The target is ribosomal protein L7Ae from Bacillaceae, or possibly one domain of it.

Target sequence: MTASFLSFLGLAARAGRVKTGDDTVLKEMRKGSLHLVIIASDASPNTQKKFRDKSSYYHVPMLIAKDRDSLGQAIGKHSRVIVGVTDKGFANKLISMLDD

Starting minibinder: MSWIEHTRLFIEAVAEGDEDEQMVQLIKTSESPGADREAVDLQIRFYVYGEPKALVELKELLARQ

Here is the predicted structure of the unmutated complex.
């Protein structure tokens, strides 16, 4: 049985390597502490553009994936549009799961 | 199934070279009620970061149970 992107994101969250929320994620990005930002596919065009611009400026990889309900559920929260990963190892694994 | 059993299955998956099963058992260990935080951390150190000593430490932790 193959583990899913969402299940591994849940592991990252339980390990304390996930932040969520617009302001919190941007703060981590500015500090250099964010190694991946995941944006829900159902995020508004304005939200997607905002985070694409910010992730490009701070050189943080960005993925548009899943939906806000799935992302929130994976990390043990309500619906979440924006999820940041603060650990490079977890970030690299998560990126590799969606590249193929 | 307990975190101890999932940890044992993780170690078995390493011996078999089954990376998919390693990830499955790591996730299941982390989801288990009362999971030992050191056991989860050692599996992460081995699986995510490739630290070979983490496996030795994990076997020692399991032996203490």
């Amino acid at each position: 049985m193959t583990a899913s992107f969402l299940s591994f994101l849940g592991l990252a969250a339980r390990a304390g390597r996930v932040k969520t929320g617009d302001d919190t994620v941007l703060k981590e990005m500015r500090k250099g502490s964010l190694h991946l930002v995941i944006i829900a596919s159902d995020a508004s065009p304005n939200t997607q553009k905002k985070f694409r611009d910010k992730s490009s400026y701070y050189h943080v990889p960005m993925l548009i994936a899943k939906d806000r309900d799935s992302l929130g559920q994976a990390i043990g929260k309500h619906s979440r549009v924006i999820v940041g990963v603060t650990d490079k190892g977890f970030a690299n694994k998560l990126i590799s799961m969606l590249d193929d | 199934m307990s975190w101890i059993e999932h940890t044992r299955l993780f170690i078995e998956a390493v011996a078999e070279g089954d990376e998919d099963e390693q990830m499955v058992q790591l996730i299941k260990t982390s989801e288990s009620p009362g999971a030992d935080r050191e056991a989860v951390d050692l599996q992460i150190r081995f699986y995510v970061y490739g630290e070979p000593k983490a496996l030795v430490e994990l076997k020692e932790l399991l032996a203490r149970q």

Every structure and binding outcome here is computed, not measured.

After the swaps I44L and V48I in the binder's third helix, how well does it bind? Probably less well than before. L44 keeps the target's F90 and adds L11, and I48 keeps G89 and adds F8, but the binder's Y49 slips off G89. Reshaping these hydrophobic side chains may disturb the neighboring fit. The starting sequence remains the working design.

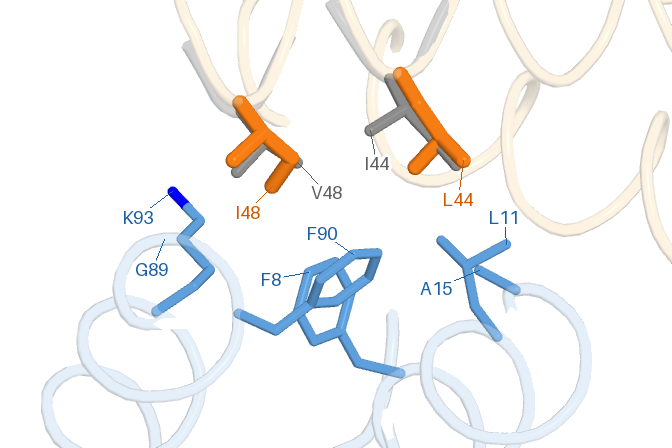
V48I and I44L near the target's F8, L11, G89 and F90, with old side chains gray, new ones orange and target residues blue. These views use one predicted model apiece and draw its polar contacts as dashes; the text follows the consensus of the predictions, so the two can differ.

Do K28D and E31R in the second helix, together with I44V, improve recognition of the target? No, predicted recognition worsens. Position 28 makes no lasting contact either way, and V44 still meets the target's F90. R31, however, puts a positive charge beside the target's R14, which E31 only grazed. Repulsion may contribute, though the swaps cannot be separated here.

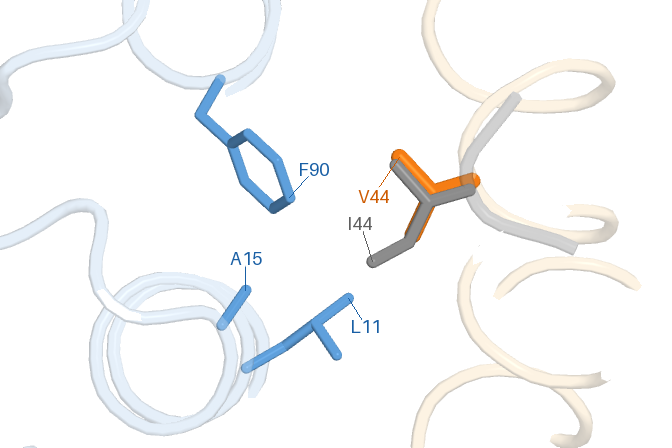
I44V beside the target's L11, A15 and F90.

If we introduce I27Q, should we expect the binder to improve? No, expect a steep decline. In the second helix, I27 nestles against the target's S7, F8 and L11, whereas the glutamine variant cannot be placed reliably. A polar amide probably cannot reproduce isoleucine's fit on this largely greasy patch.

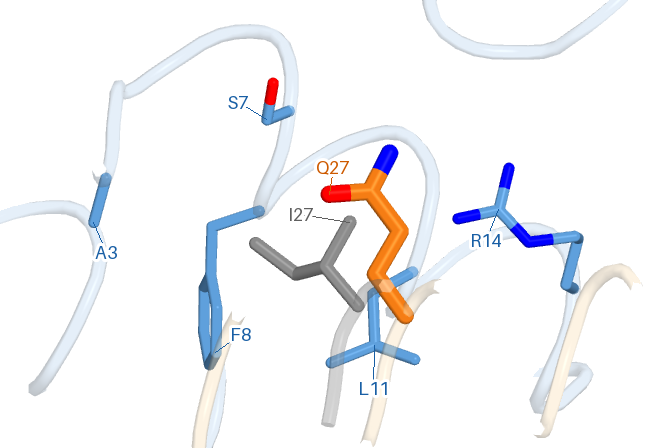
I27Q with the target's S7, F8 and L11.

Is the I27M variant a stronger binder than the working design, or a weaker one? Much weaker, by prediction. Methionine is hydrophobic and reaches the same target residues, S7, F8 and L11, so the contacts do not explain the drop. Isoleucine's particular shape may matter as much as its greasiness.

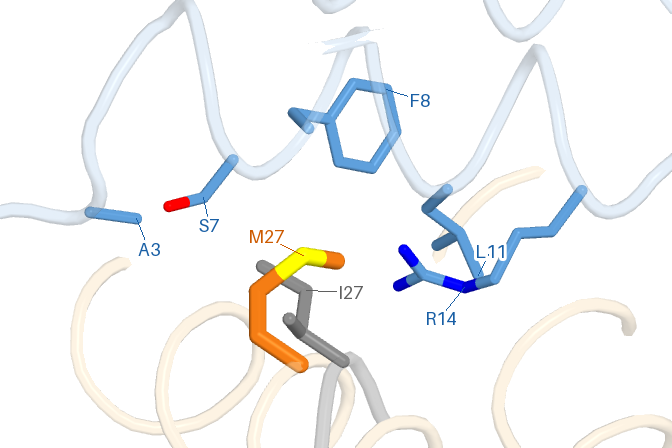
I27M with the target's S7, F8 and L11.

With I44V alone, how well does the binder hold on? Probably less well than before. Valine still touches the target's F90, but the binder's I27 loses F8. Trimming one carbon may loosen the hydrophobic cluster beyond the swapped site.

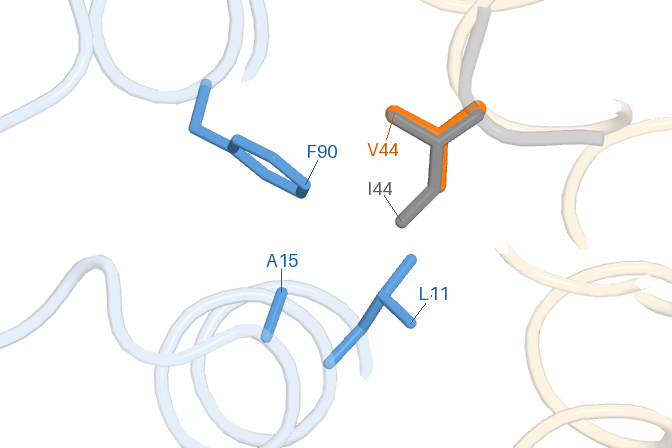
I44V with the target's L11, A15 and F90.

Do E5D in the first helix and Q43G in the third improve recognition? Yes, predicted recognition improves. Neither position holds a lasting contact with the target before or after, so the contacts offer no reason. Both swaps enter the working design.

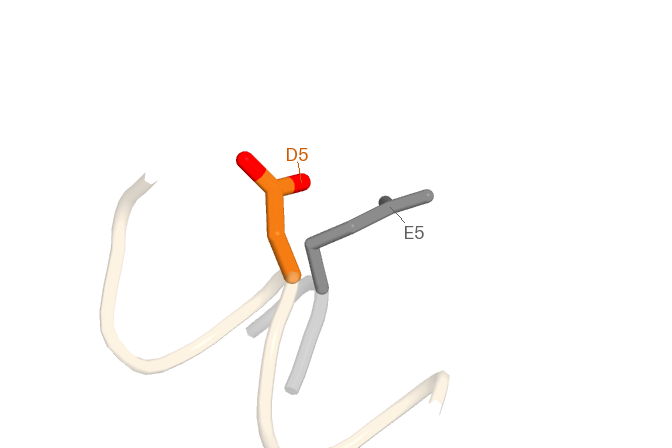
E5D, with no target residue close enough to be drawn.

Should we expect a gain from Y49H, in the third helix? Yes, an improvement is expected, and the working design takes it. Tyrosine hydrogen-bonds to the target's D87 and leans on G89. Histidine keeps that bond and rests against D87 itself, suggesting that a smaller polar ring suits this acidic loop residue.

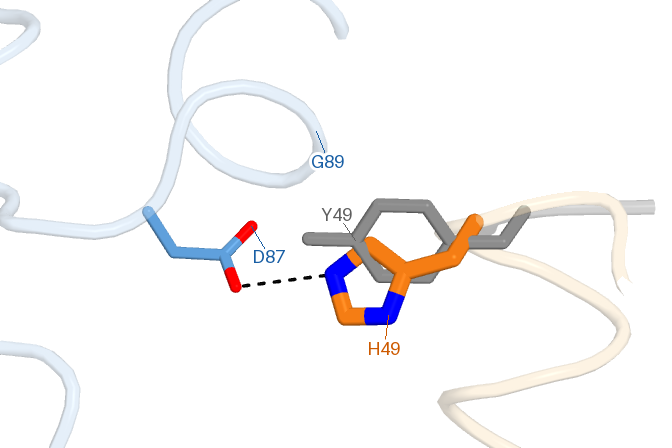
Y49H with the target's D87 and G89.

Do K28I, E31D and H49Y make a stronger binder or a weaker one? A far weaker one is predicted, with no trustworthy placement. In the working design, K28 merely brushes the target's M1, but E31 forms a salt bridge with R14 and H49 engages D87. Shortening the acid and undoing the histidine could both cost something.

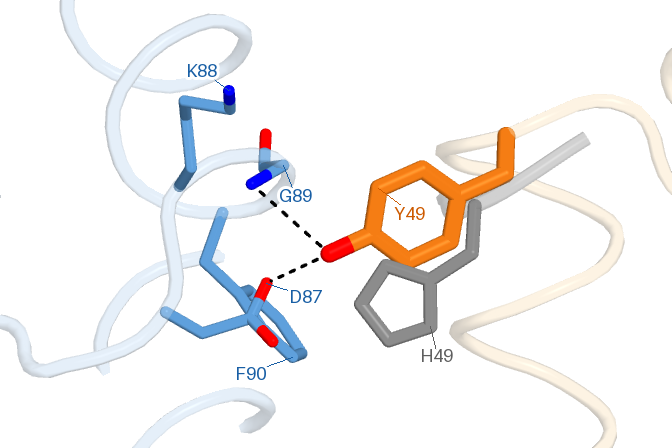
H49Y with the target's D87, K88, G89 and F90.

After V24S and S30Y, both in the second helix, how does binding fare? Probably far worse. Serine gives up valine's hold on the target's T2 and A3. Where S30 hydrogen-bonded to R14, tyrosine spreads over the target's G10, L11 and R14 and makes hydrogen bonds involving backbone atoms. The target's K93 gains a salt bridge to the binder's E19 but loses M23. The bulky ring may shift the binder, so added contacts need not mean a better fit.

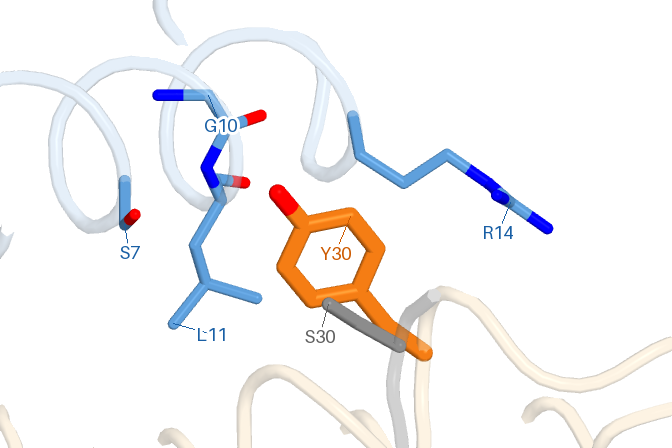
S30Y with the target's S7, G10, L11 and R14.

Do D18N in a loop, Q22M in the second helix and H49Y improve recognition? No, predicted recognition worsens sharply. Positions 18 and 22 stay clear of the target. Y49 keeps the hydrogen bond to the target's D87 but leans on G89 again, while the binder's M23 loses K93 and its V24 loses T2 and A3. This agrees with a preference for histidine, without isolating it.

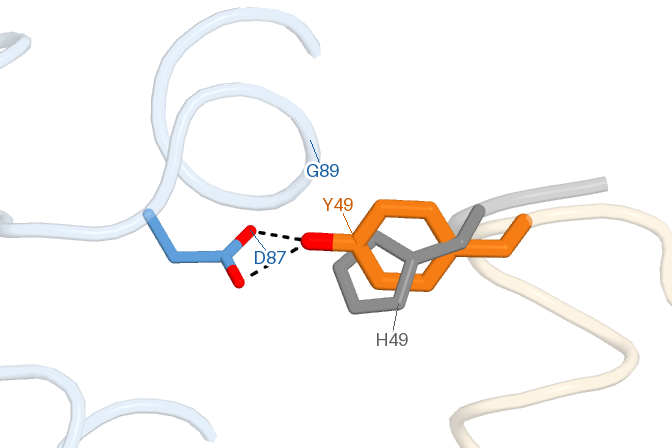
H49Y with the target's D87 and G89.

If we introduce V24E, should the binder improve? No, expect no meaningful change. Glutamate leaves the target's T2 and A3, and the binder's M23 and H49 shed some contacts too. Valine's grip on the target's N-terminus thus seems dispensable, though the working design retains it.

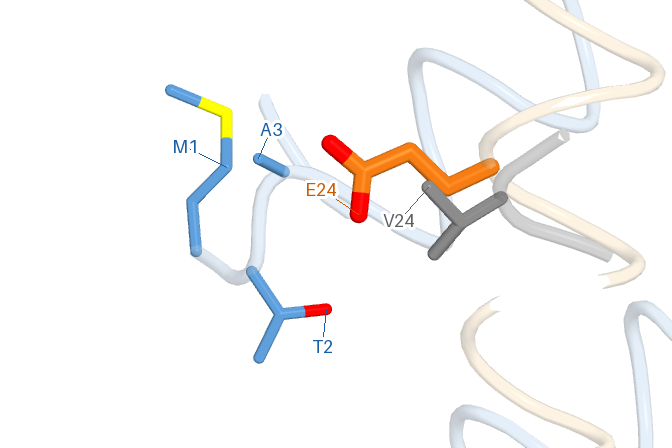
V24E with the target's M1, T2 and A3.

Is the variant with V24N, E31V and I44L stronger or weaker? Much weaker, by prediction. N24 lets go of the target's T2 and A3, and V31 touches R14 but cannot form a salt bridge. L44 meets the target's L11 and F90, as I44 does by now, yet the binder's I27 loses F8. Since position 24 tolerated glutamate, the other swaps are likelier causes.

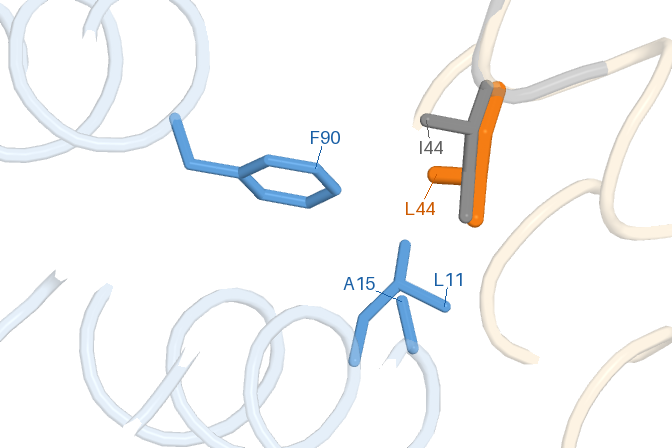
I44L with the target's L11, A15 and F90.

After L26W in the second helix, how well does the binder bind? Probably far less well. Leucine sits against the target's L11, while the tryptophan variant finds no dependable binding position. The large indole may simply not fit.

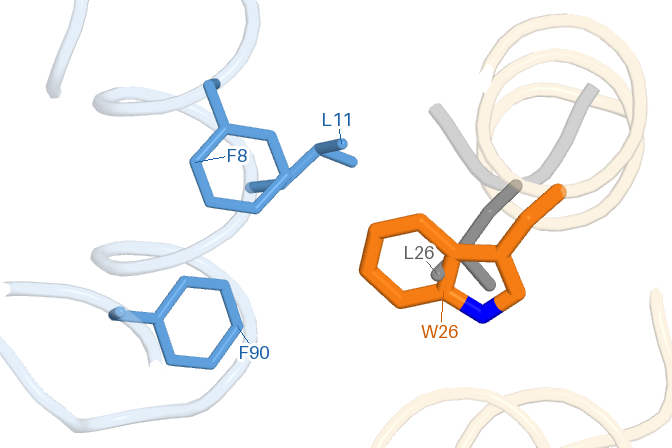
L26W with the target's F8, L11 and F90.

Do I4A and E12R in the first helix, with D41E in the third, improve recognition? Yes, predicted recognition improves, and all three join the working design. Positions 4 and 12 stay off the target, and the binder's I44 loses L11. E41, one carbon longer than aspartate, gains a salt bridge with the target's R17. That is a plausible explanation, but no variant tests it alone.

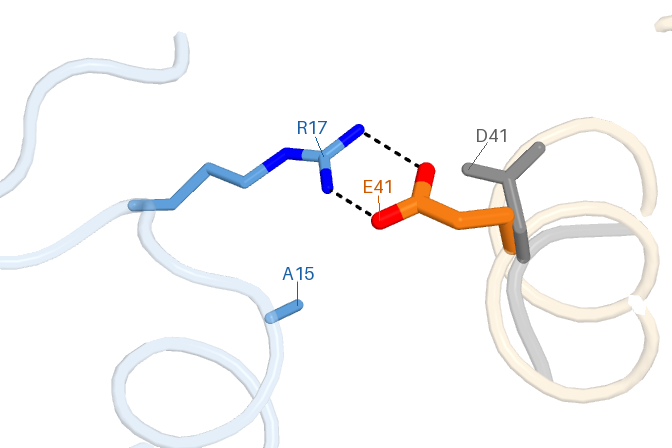
D41E with the target's A15 and R17.

Should we expect improvement from L26A, I27V and E31D? No, expect a large decline, with no credible model of the complex. Each swap shortens a side chain that engaged the target: L26 at L11, I27 at S7, F8 and L11, and E31 at R14. Together they probably leave too little reach.

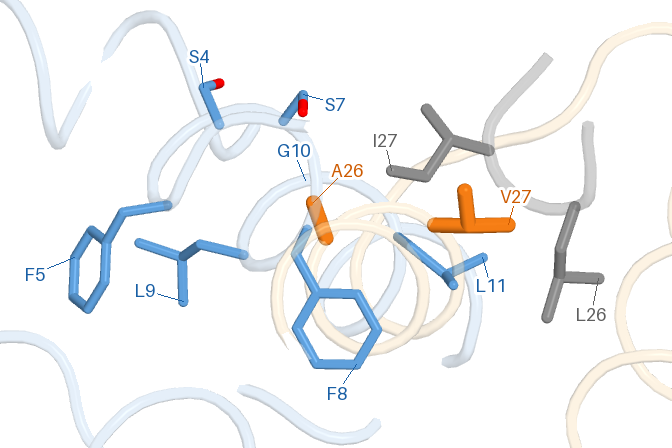
I27V and L26A laid onto the earlier design's pose, near the target's S7, F8 and L11.

Do R12E, S30D and the fourth-helix swap L62M give a stronger binder or a weaker one? Neither; predicted binding is equivalent, so the working design stands. Positions 12 and 62 remain away from the target. D30 touches the target's L11 and turns serine's pairing with R14 into a salt bridge and a backbone hydrogen bond, but the binder's E31 loses its own bridge. One acid may simply substitute for the other.

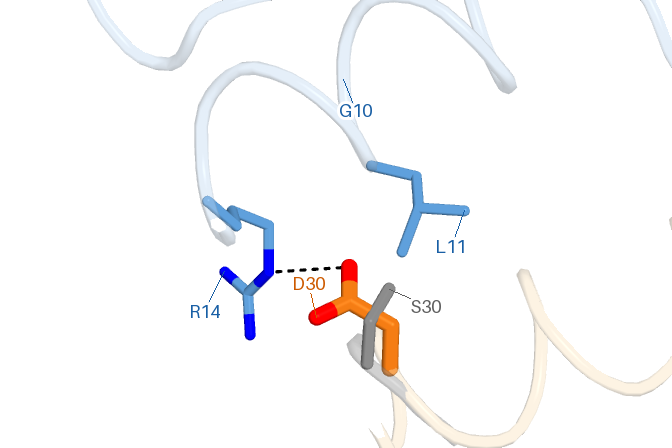
S30D with the target's G10, L11 and R14.

After L26M and S30L, how well does the binder bind? Probably far less well. M26 still meets the target's L11. L30 lies against the target's R14 and A15 without serine's hydrogen bond, and the binder's I27 moves from S7 and F8 to R14. As with tyrosine, bulk at position 30 may displace the helix, though neither swap is tested alone.

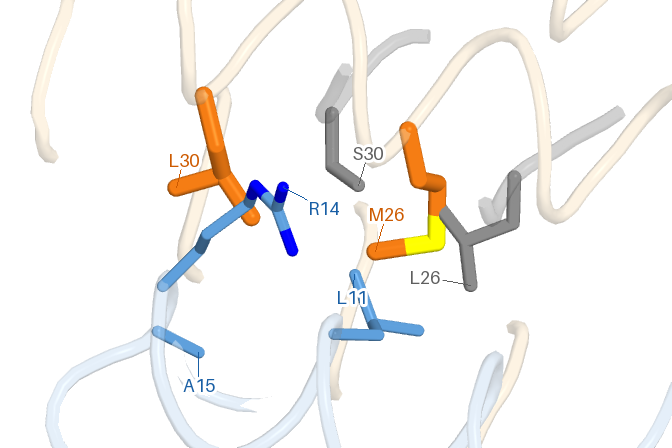
S30L and L26M with the target's L11, R14 and A15.

The best design carries I4A, E5D, E12R, D41E, Q43G and Y49H. It has a confidently modelled interface and is predicted to bind far better than the start.

Final sequence: MSWADHTRLFIRAVAEGDEDEQMVQLIKTSESPGADREAVELGIRFYVHGEPKALVELKELLARQ

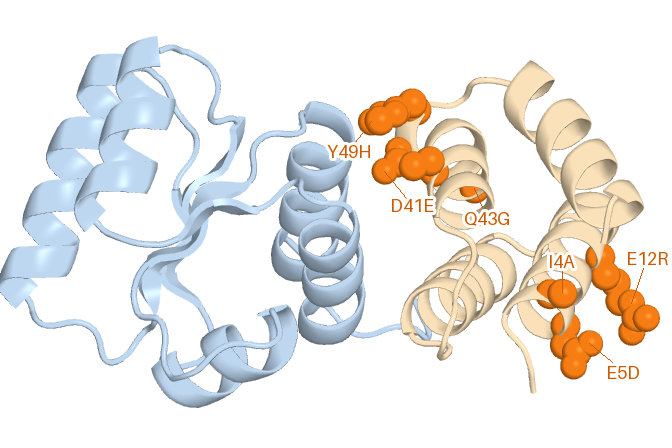
The final complex, with the target pale blue, the binder pale orange and side chains that differ from the start as orange spheres.

So what does this target want? The predictions favor closely fitted hydrophobic side chains from the binder's second and third helices. I27 covers the target's S7, F8 and L11, L26 meets L11, I44 meets F90, and V48 covers F8, G89 and F90. The binder's M23 and Y47 extend this surface toward the target's K93, though neither is ever swapped.

Around that core, the predictions favor polar partners: histidine at binder position 49 for the target's D87, a small polar residue at 30 with an acid at 30 or 31 for R14, and probably glutamate at 41 for R17. Binder position 24 appears more forgiving.

They argue against replacing the binder's I27, shrinking I44 or putting tryptophan at 26. Less certainly, because these swaps come with others, they disfavor bulk at 30 and a positive charge facing the target's R14.